User: The target is an AAA+ superfamily ATPase from Corynebacterium; the sequence may be one domain of it.
Target sequence: MFHLRTQNGDHEVDLVVEGQRGALVGIEVKLSGAIDDRDVRHLHWFKGQMKGKVTDLAVLSSGRHAYRRSDGIAVIPLALLGL
Starting nanobody, numbered sequentially: QVQLQESGGGLVAAGGSLRLSCAASGNGFVVVAMGWYRQAPGKERELVASIRLDGITKYADSVKGRFTISRDNAKNTVYLAMASLKPEDTAVYYCAARVLRYSPSAPNGLEPILYWGQGTQVTVSS

Predicted complex (target, then binder):
Amino acid sequence: MFHLRTQNGDHEVDLVVEGQRGALVGIEVKLSGAIDDRDVRHLHWFKGQMKGKVTDLAVLSSGRHAYRRSDGIAVIPLALLGL
Amino acid sequence: QVQLQESGGGLVAAGGSLRLSCAASGNGFVVVAMGWYRQAPGKERELVASIRLDGITKYADSVKGRFTISRDNAKNTVYLAMASLKPEDTAVYYCAARVLRYSPSAPNGLEPILYWGQGTQVTVSS
């Protein structure tokens, strides 16, 4: 697990999960249930920077519904992942 | 692989306090929830307290007002502050963590997995 941020703070990805052969999943954590385009802009930047290595992008949310956005980003409620 | 390292158990007099800690270590995962379960002899394991990555907590009714769970996300560490301890709190306390790990067969590349610590004994004498 690690945090990715550019030196001047223009881009930031909260969490990156790394698998075998360098495969990456970029993850944002949002404390709201509503996810808009601004919430995911850094994930799009991340995928562009890591061409070929990013297998998926996800937002962990405080909402209640799991879904895929029209841009393909998975939205995963933390409520489904609690103990 | 994920390893959970518990500490802070022991023997304490009734009315006393203890603080348990559990750190998750390893690579390639995100810890999305952590918590504590306990098991007394002859009893089923029960959830004591849990905390989600977004800070939402749960407590067993029997410990509300006496126990406080917290986490340090930067260290992947969870703490259980136990106050006003009673003999009924005597049990082995197990750290648990739900993590997301990369899985190429999962629909979003992420698989949730629940890990357990080895347990730490808490004994409250009357």
Structures and binding effects alike come from computational prediction, and none has been measured at the bench. Round 1 makes two replacements in the binder, V30I in CDR1 and R52W in CDR2. How does the pair fare?

Reply: It is predicted to bind much worse than the starting design, which remains the current lead. The binder's Val30 sits against the target's Met1, Leu15 and Val17; Ile30 keeps the last two and swaps Met1 for Ile27. Arg52 lies along the target's Leu78, Ala79 and Gly82, while Trp52 loses Ala79 but gains a side-chain hydrogen bond to Leu78's backbone. Elsewhere, the binder's Lys58 loses its hydrogen bond to the backbone of the target's Leu83, though Tyr37 gains one there. Perhaps the bulky tryptophan disturbs its surroundings, but the contacts do not explain so large a drop.

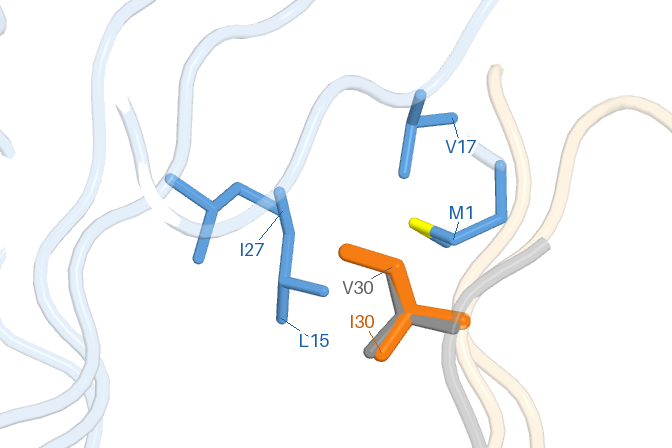
V30I near the target's Met1, Leu15, Val17 and Ile27, with the old side chain gray, the new one orange and the target's residues blue. Here and below, any dashes link polar atoms that lie close in one sampled model; some don't hold up in repeat predictions, and the text doesn't count them.

User: Round 2 turns to CDR3 of the starting design, with L100A and L110D. What happens there?

Reply: The double variant is computed to be strongly unfavorable, so neither replacement is kept. In the current lead, the binder's Leu100 fits against the target's Leu60 and Leu81, and Leu110 against Val17, Val25 and Ile27. All of these are greasy side chains. The model finds no reliable placement for the variant, so there are no new contacts to compare. A likely reason is that alanine offers less nonpolar surface and aspartate brings a charge into a nonpolar patch.

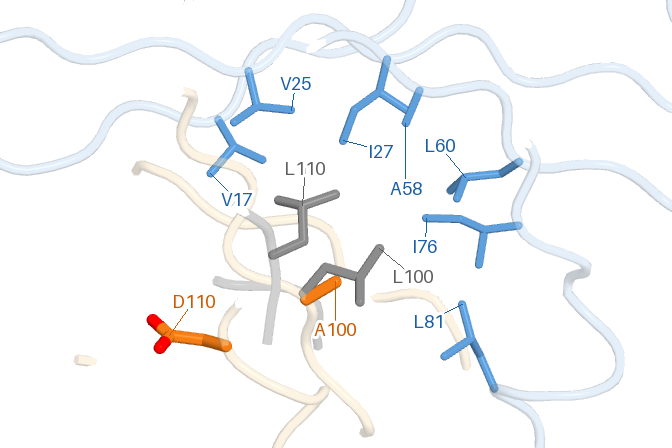
L100A and L110D laid onto the earlier design's pose, near the target's Val17, Val25, Ile27, Leu60 and Leu81.

User: Round 3 tries G35N, at the end of CDR1, together with P112F, late in CDR3. Both positions have only marginal contact with the target. Does the pair matter?

Reply: Yes: it is expected to be a much weaker binder, and the starting design still leads. Gly35 just reaches the target's Leu83, and Pro112 just reaches Leu81. With both replaced, the predicted complex is no longer dependable. Each new side chain is larger than the old one, so crowding is a plausible cause, though no contacts are available to confirm it.

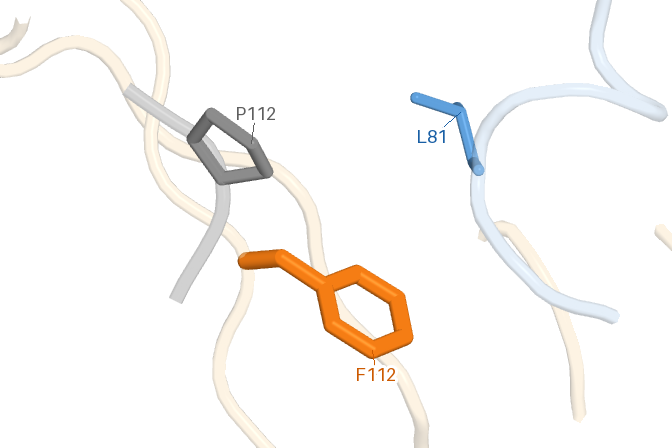
P112F near the target's Leu81.

User: Round 4 combines A33L in CDR1 with Y102F in CDR3. What do they do to the starting design?

Reply: They underperform in silico, by a plain margin, and are not carried forward. Leu33 touches the target's Gly82 and Leu83, just as Ala33 does. Tyr102 sits on the target's Gly19, Ala23 and Val25; Phe102 keeps the first two but trades Val25 for Thr55. The binder also gains a backbone hydrogen bond from Gly28 to Glu18 and one from Asn108 to Asp56, but loses Lys58's bond to Leu83's backbone and Ser50's contact with Leu83. Phenylalanine lacks tyrosine's hydroxyl, which may matter on this partly polar edge.

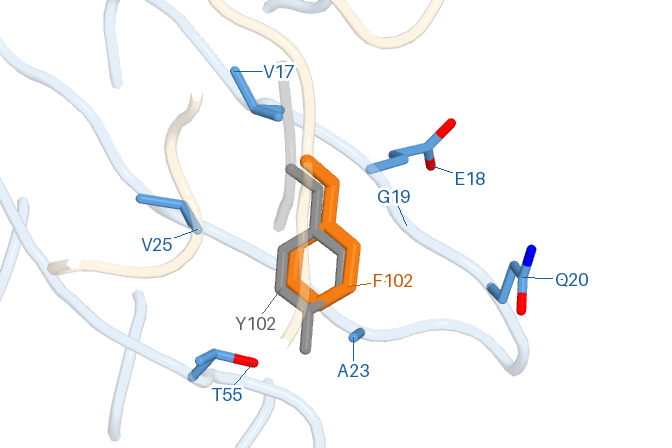
Y102F near the target's Gly19, Ala23, Val25 and Thr55.

User: Round 5 pairs S50P in CDR2 with R101K in CDR3, again on the starting design. How does this one come out?

Reply: It is predicted to bind better, and both replacements enter the current lead. Pro50 stays against the target's Leu83, where Ser50 was, and Lys101 keeps both the positive charge and the faint contact with Val17. Around them, the binder's Gly28 gains a backbone hydrogen bond with Glu18, and Pro112 now rests on Leu81. Lys58's bond to Leu83's backbone is lost, as are Arg52's contact with Gly82 and Arg98's with Leu81. Proline's nonpolar ring may suit a leucine better than serine's hydroxyl does, but the pair was not separated.

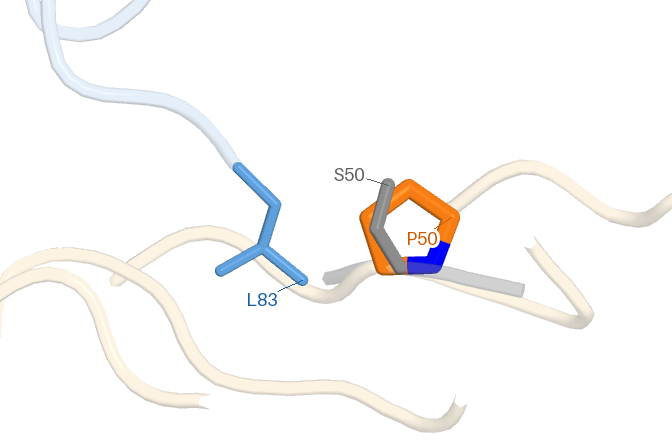
S50P near the target's Leu83.

User: On this new lead, round 6 makes N108S and brings back P112F, both in CDR3. What is the result?

Reply: The pair is expected to reduce affinity sharply, so the lead from round 5 stands. Asn108 sits beside the target's Asp56, whereas the shorter Ser108 only grazes it. Phe112 still touches Leu81, as Pro112 does. The wider cost is that the binder's Leu100 lets go of both Leu60 and Leu81, and Gly28 loses its backbone bond with Glu18. The bulk of phenylalanine may be crowding Leu100 off Leu81, though N108S could contribute.

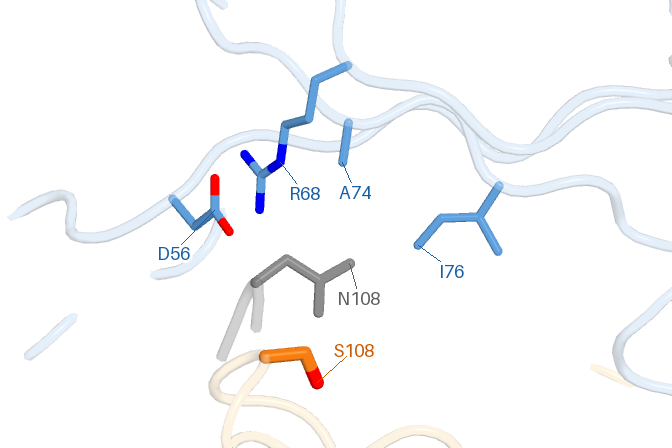
N108S near the target's Asp56, Arg68, Ala74 and Ile76.

User: Round 7 puts two phenylalanines into CDR3, L100F and Y102F. Do they help?

Reply: No, the variant is predicted to bind much worse and is dropped. In the current lead, Leu100 sits on the target's Leu60 and Leu81, and Tyr102 on Gly19, Ala23 and Val25. The model cannot settle how the variant docks, so the fate of those contacts is unknown. Phe100 is still nonpolar, which suggests that size or shape, not just greasiness, counts at that position. Y102F has now appeared in two unfavorable pairs, each time with a partner.

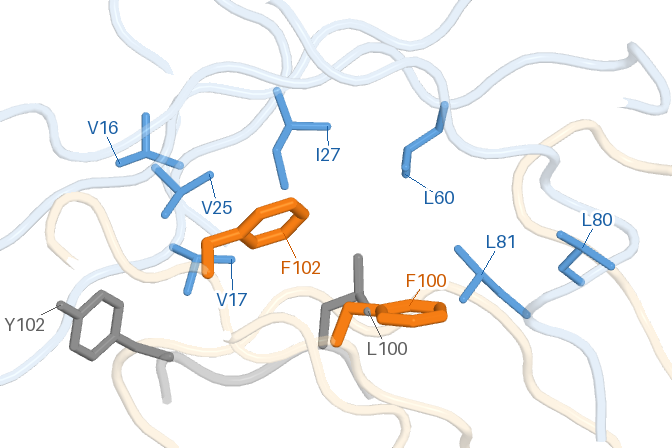
L100F and Y102F laid onto the earlier design's pose, near the target's Val17, Val25, Leu60 and Leu81.

User: Round 8 replaces a residue at each end of CDR3, with A96P and L110G. How do they score against the lead?

Reply: They are computed to be highly unfavorable, and the lead is unchanged. The binder's Ala96 touches the target's Leu83, and Leu110 covers Val17, Val25 and Ile27. Once again the predicted pose is unreliable. Glycine has no side chain to fill the nonpolar patch under position 110, which is a reasonable explanation, while proline at 96 may also constrain the loop.

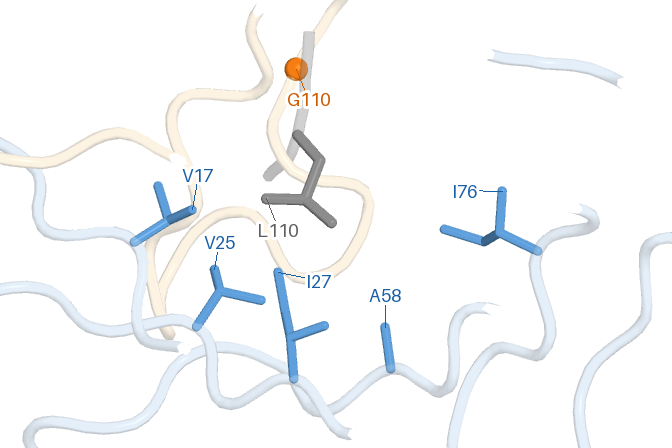
L110G laid onto the earlier design's pose, near the target's Val17, Val25 and Ile27.

User: Round 9 tests L100G with N108H. What does the prediction say?

Reply: This variant falls far behind the current lead in silico, and neither replacement is kept. Leu100 contacts the target's Leu60 and Leu81, while Asn108 contacts Asp56. No trustworthy pose emerges for the pair. Removing the leucine side chain strips away nonpolar surface, as L100A did in round 2, so that is the likelier source of trouble; the effect of histidine cannot be read separately.

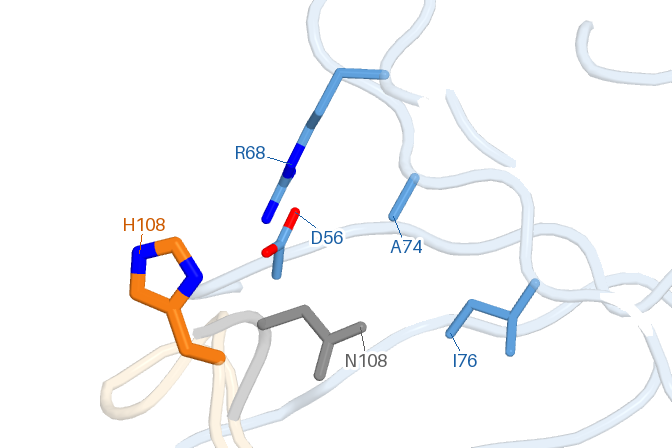
N108H laid onto the earlier design's pose, near the target's Asp56, Arg68, Ala74 and Ile76.

User: Round 10 moves to neighbors in CDR2, L53F and D54S. Does this loop accept them?

Reply: Together they are expected to make a much weaker binder, so the lead holds. Leu53 lies on the target's Val29 and Leu78, and Asp54 also touches Leu78. The variant's pose is too uncertain to show what replaces these contacts. Serine removes the negative charge at 54 and phenylalanine enlarges 53, but nothing here tells which change does the harm.

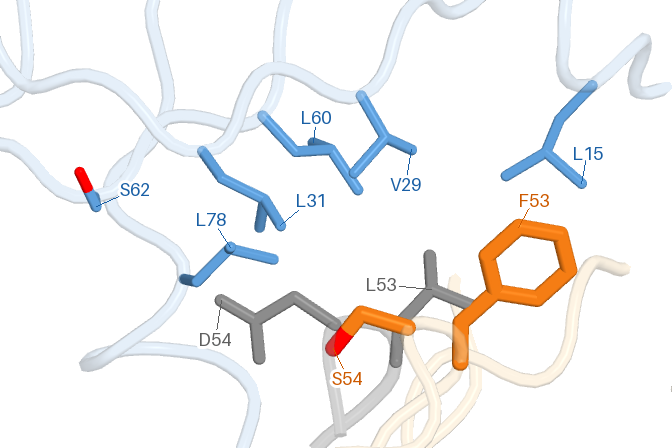
L53F and D54S near the target's Val29, Ser62 and Leu78.

User: Round 11 makes V32I in CDR1 and N108G in CDR3. Where does that leave the binder?

Reply: It is predicted to bind worse, a plain loss rather than a drastic one, and the lead stays put. Ile32 keeps Val32's contact with the target's Leu81. Gly108 retains only slight touches on Val25, Asp56, Arg68 and Ala74, where Asn108 makes a fuller contact with Asp56. Losing a polar side chain beside the charged Asp56 is a sensible explanation, though V32I cannot be cleared.

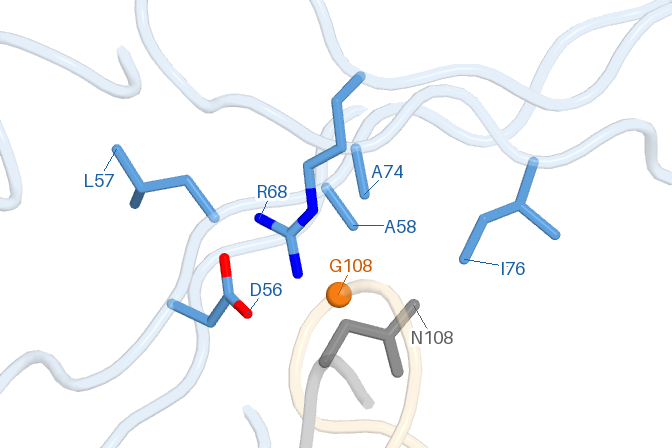
N108G near the target's Asp56, Arg68 and Ala74.

User: Round 12 combines L53Y in CDR2 with L110M in CDR3. What changes?

Reply: The pair outperforms the lead in silico and becomes the current lead itself. Tyr53 keeps Leu53's contacts with the target's Val29 and Leu78 and adds Leu15. Met110 holds the same three residues as Leu110: Val17, Val25 and Ile27. Nearby, the binder's Tyr102 gains Glu18 and gives up Val25. Tyrosine's larger aromatic side chain can cover more nonpolar surface, which fits the added contact, but the credit belongs to the pair.

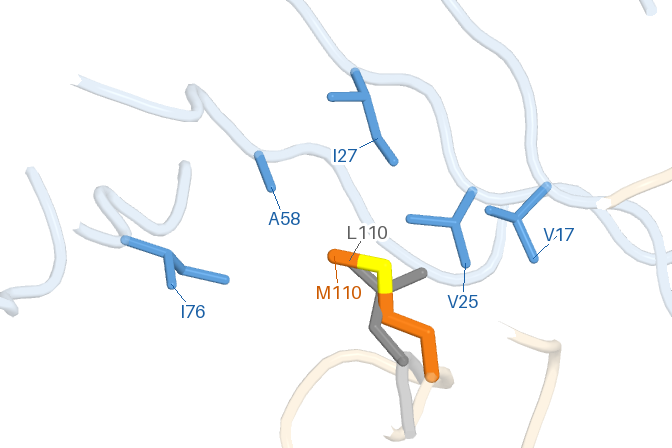
L110M near the target's Val17, Val25 and Ile27.

User: On that lead, round 13 introduces G28N in CDR1 and A96K in CDR3. How do they do?

Reply: They are computed to be very unfavorable and go no further. Gly28 shares a backbone hydrogen bond with the target's Glu18; Asn28 still touches Glu18 but loses that bond. Lys96 remains against Leu83, as Ala96 was. Asp54 gains a hydrogen bond to Ser62 and Arg98 a contact with Leu81, while Pro112 loses Leu81. A charged lysine is a poor match for a leucine, and the lost backbone bond may add to the cost.

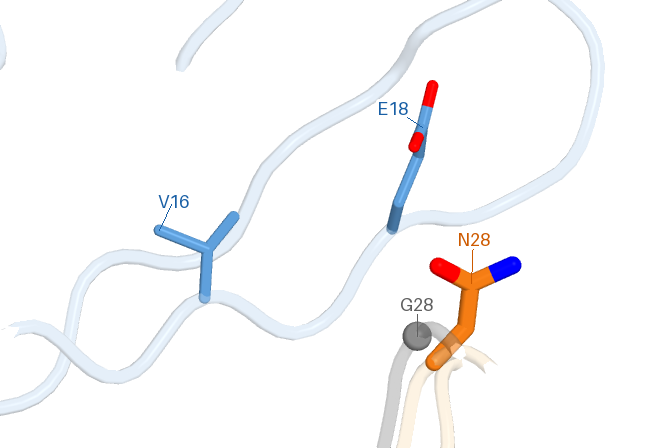
G28N near the target's Val16 and Glu18.

User: Round 14 enlarges two CDR1 neighbors, with V32Y and A33M. Is there room?

Reply: Apparently not: the variant is expected to reduce affinity greatly, and the lead survives. Val32 meets the target's Leu81, and the small Ala33 meets Gly82 and Leu83. The model gives no firm placement for the two larger side chains. Crowding is the simplest inference, but without a dependable pose it remains a guess.

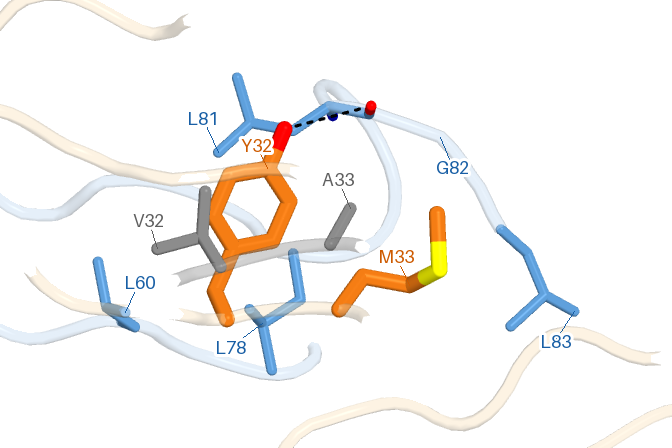
V32Y and A33M near the target's Leu78, Leu81, Gly82 and Leu83.

User: Round 15 pairs V30F in CDR1 with R98K in CDR3. What becomes of the contacts?

Reply: The pair is predicted to bind much worse, so both are set aside. Phe30 reaches the target's Met1 and Leu60 and keeps Leu15, but loses Val17. Arg98's side chain bonds to the backbones of Gly82 and Leu83; Lys98 keeps only the Gly82 bond, while adding contact with Leu81. Tyr53 also loses Leu15 and Leu78, and Gly28 its bond with Glu18, although Tyr102 regains Val25. The bulk of Phe30 may be displacing Tyr53.

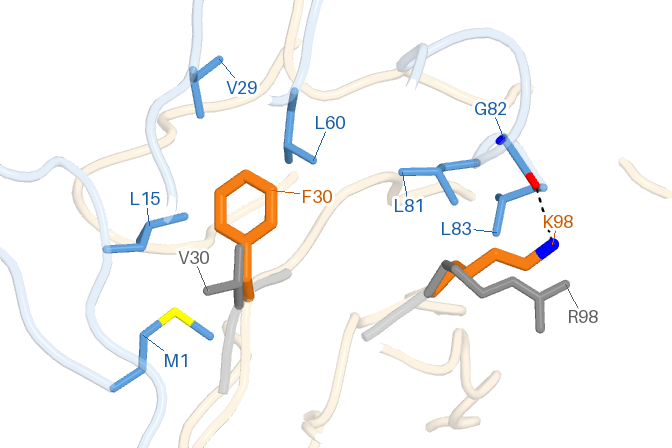
V30F and R98K near the target's Met1, Leu15, Leu60, Gly82 and Leu83.

User: Round 16 makes F29Y and V32L, both in CDR1. What is the verdict?

Reply: It trails the lead by a wide margin in silico, and neither replacement is adopted. Phe29 only brushes the target's Val16 and Val17, and Val32 sits on Leu81. The variant's pose is unresolved, so the contacts give no explanation. Tyrosine does add a hydroxyl near two valines, which may be unwelcome.

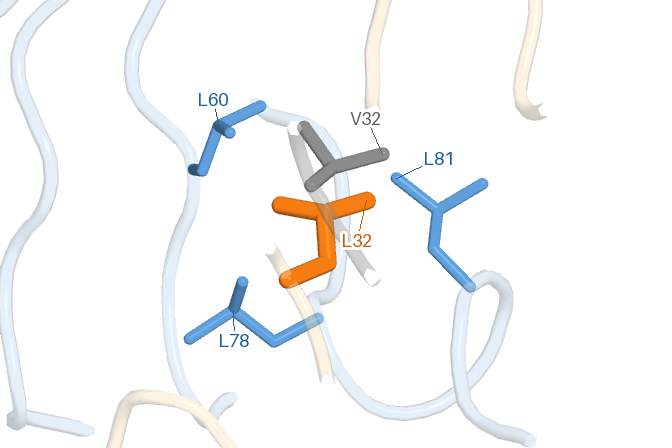
V32L near the target's Leu60, Leu78 and Leu81.

User: Which design finishes as the best, then?

Reply: The lead from round 12, which carries S50P, L53Y, R101K and L110M and is predicted to bind better than the starting design.
Final sequence: QVQLQESGGGLVAAGGSLRLSCAASGNGFVVVAMGWYRQAPGKERELVAPIRYDGITKYADSVKGRFTISRDNAKNTVYLAMASLKPEDTAVYYCAARVLKYSPSAPNGMEPILYWGQGTQVTVSS

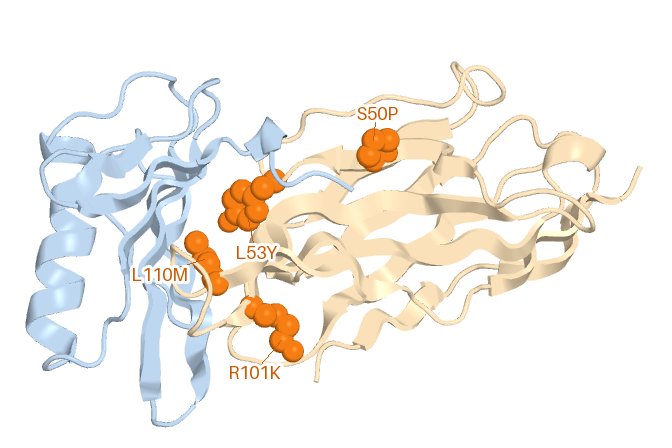
The whole final complex, with the target pale blue, the binder pale orange and the side chains that differ from the start shown as orange spheres.

User: What does this target want from a binder?

Reply: The predictions favor a close-fitting, mostly nonpolar surface. In CDR3, position 110 needs a flexible or branched greasy side chain, methionine or leucine, over the target's Val17, Val25 and Ile27; aspartate and glycine both appear in failing pairs. Position 100 favors leucine against Leu60 and Leu81, since alanine, glycine and phenylalanine all come with large predicted losses. In CDR2, proline at 50 suits Leu83, and tyrosine at 53 spans Leu15, Val29 and Leu78.

CDR1 favors compact residues: valine at 30 and 32, alanine at 33. Every larger replacement tried there belongs to a losing pair. Glycine at 28 allows the backbone bond with Glu18.

Polar groups help at particular spots. Arginine at 98 can bond to the backbones of Gly82 and Leu83, tyrosine at 102 suits the edge around Glu18, Gly19, Ala23 and Thr55, and asparagine at 108 looks preferable to serine, histidine or glycine near Asp56. The backbone of Pro107 also bonds to Arg68, though no round tests it.

What to avoid, then, is charge over the nonpolar patch, lost side chains at 100 and 110, and added bulk in tight places, including phenylalanine at 112. Because every round changes two residues at once, these are leanings for single positions, not proven rules.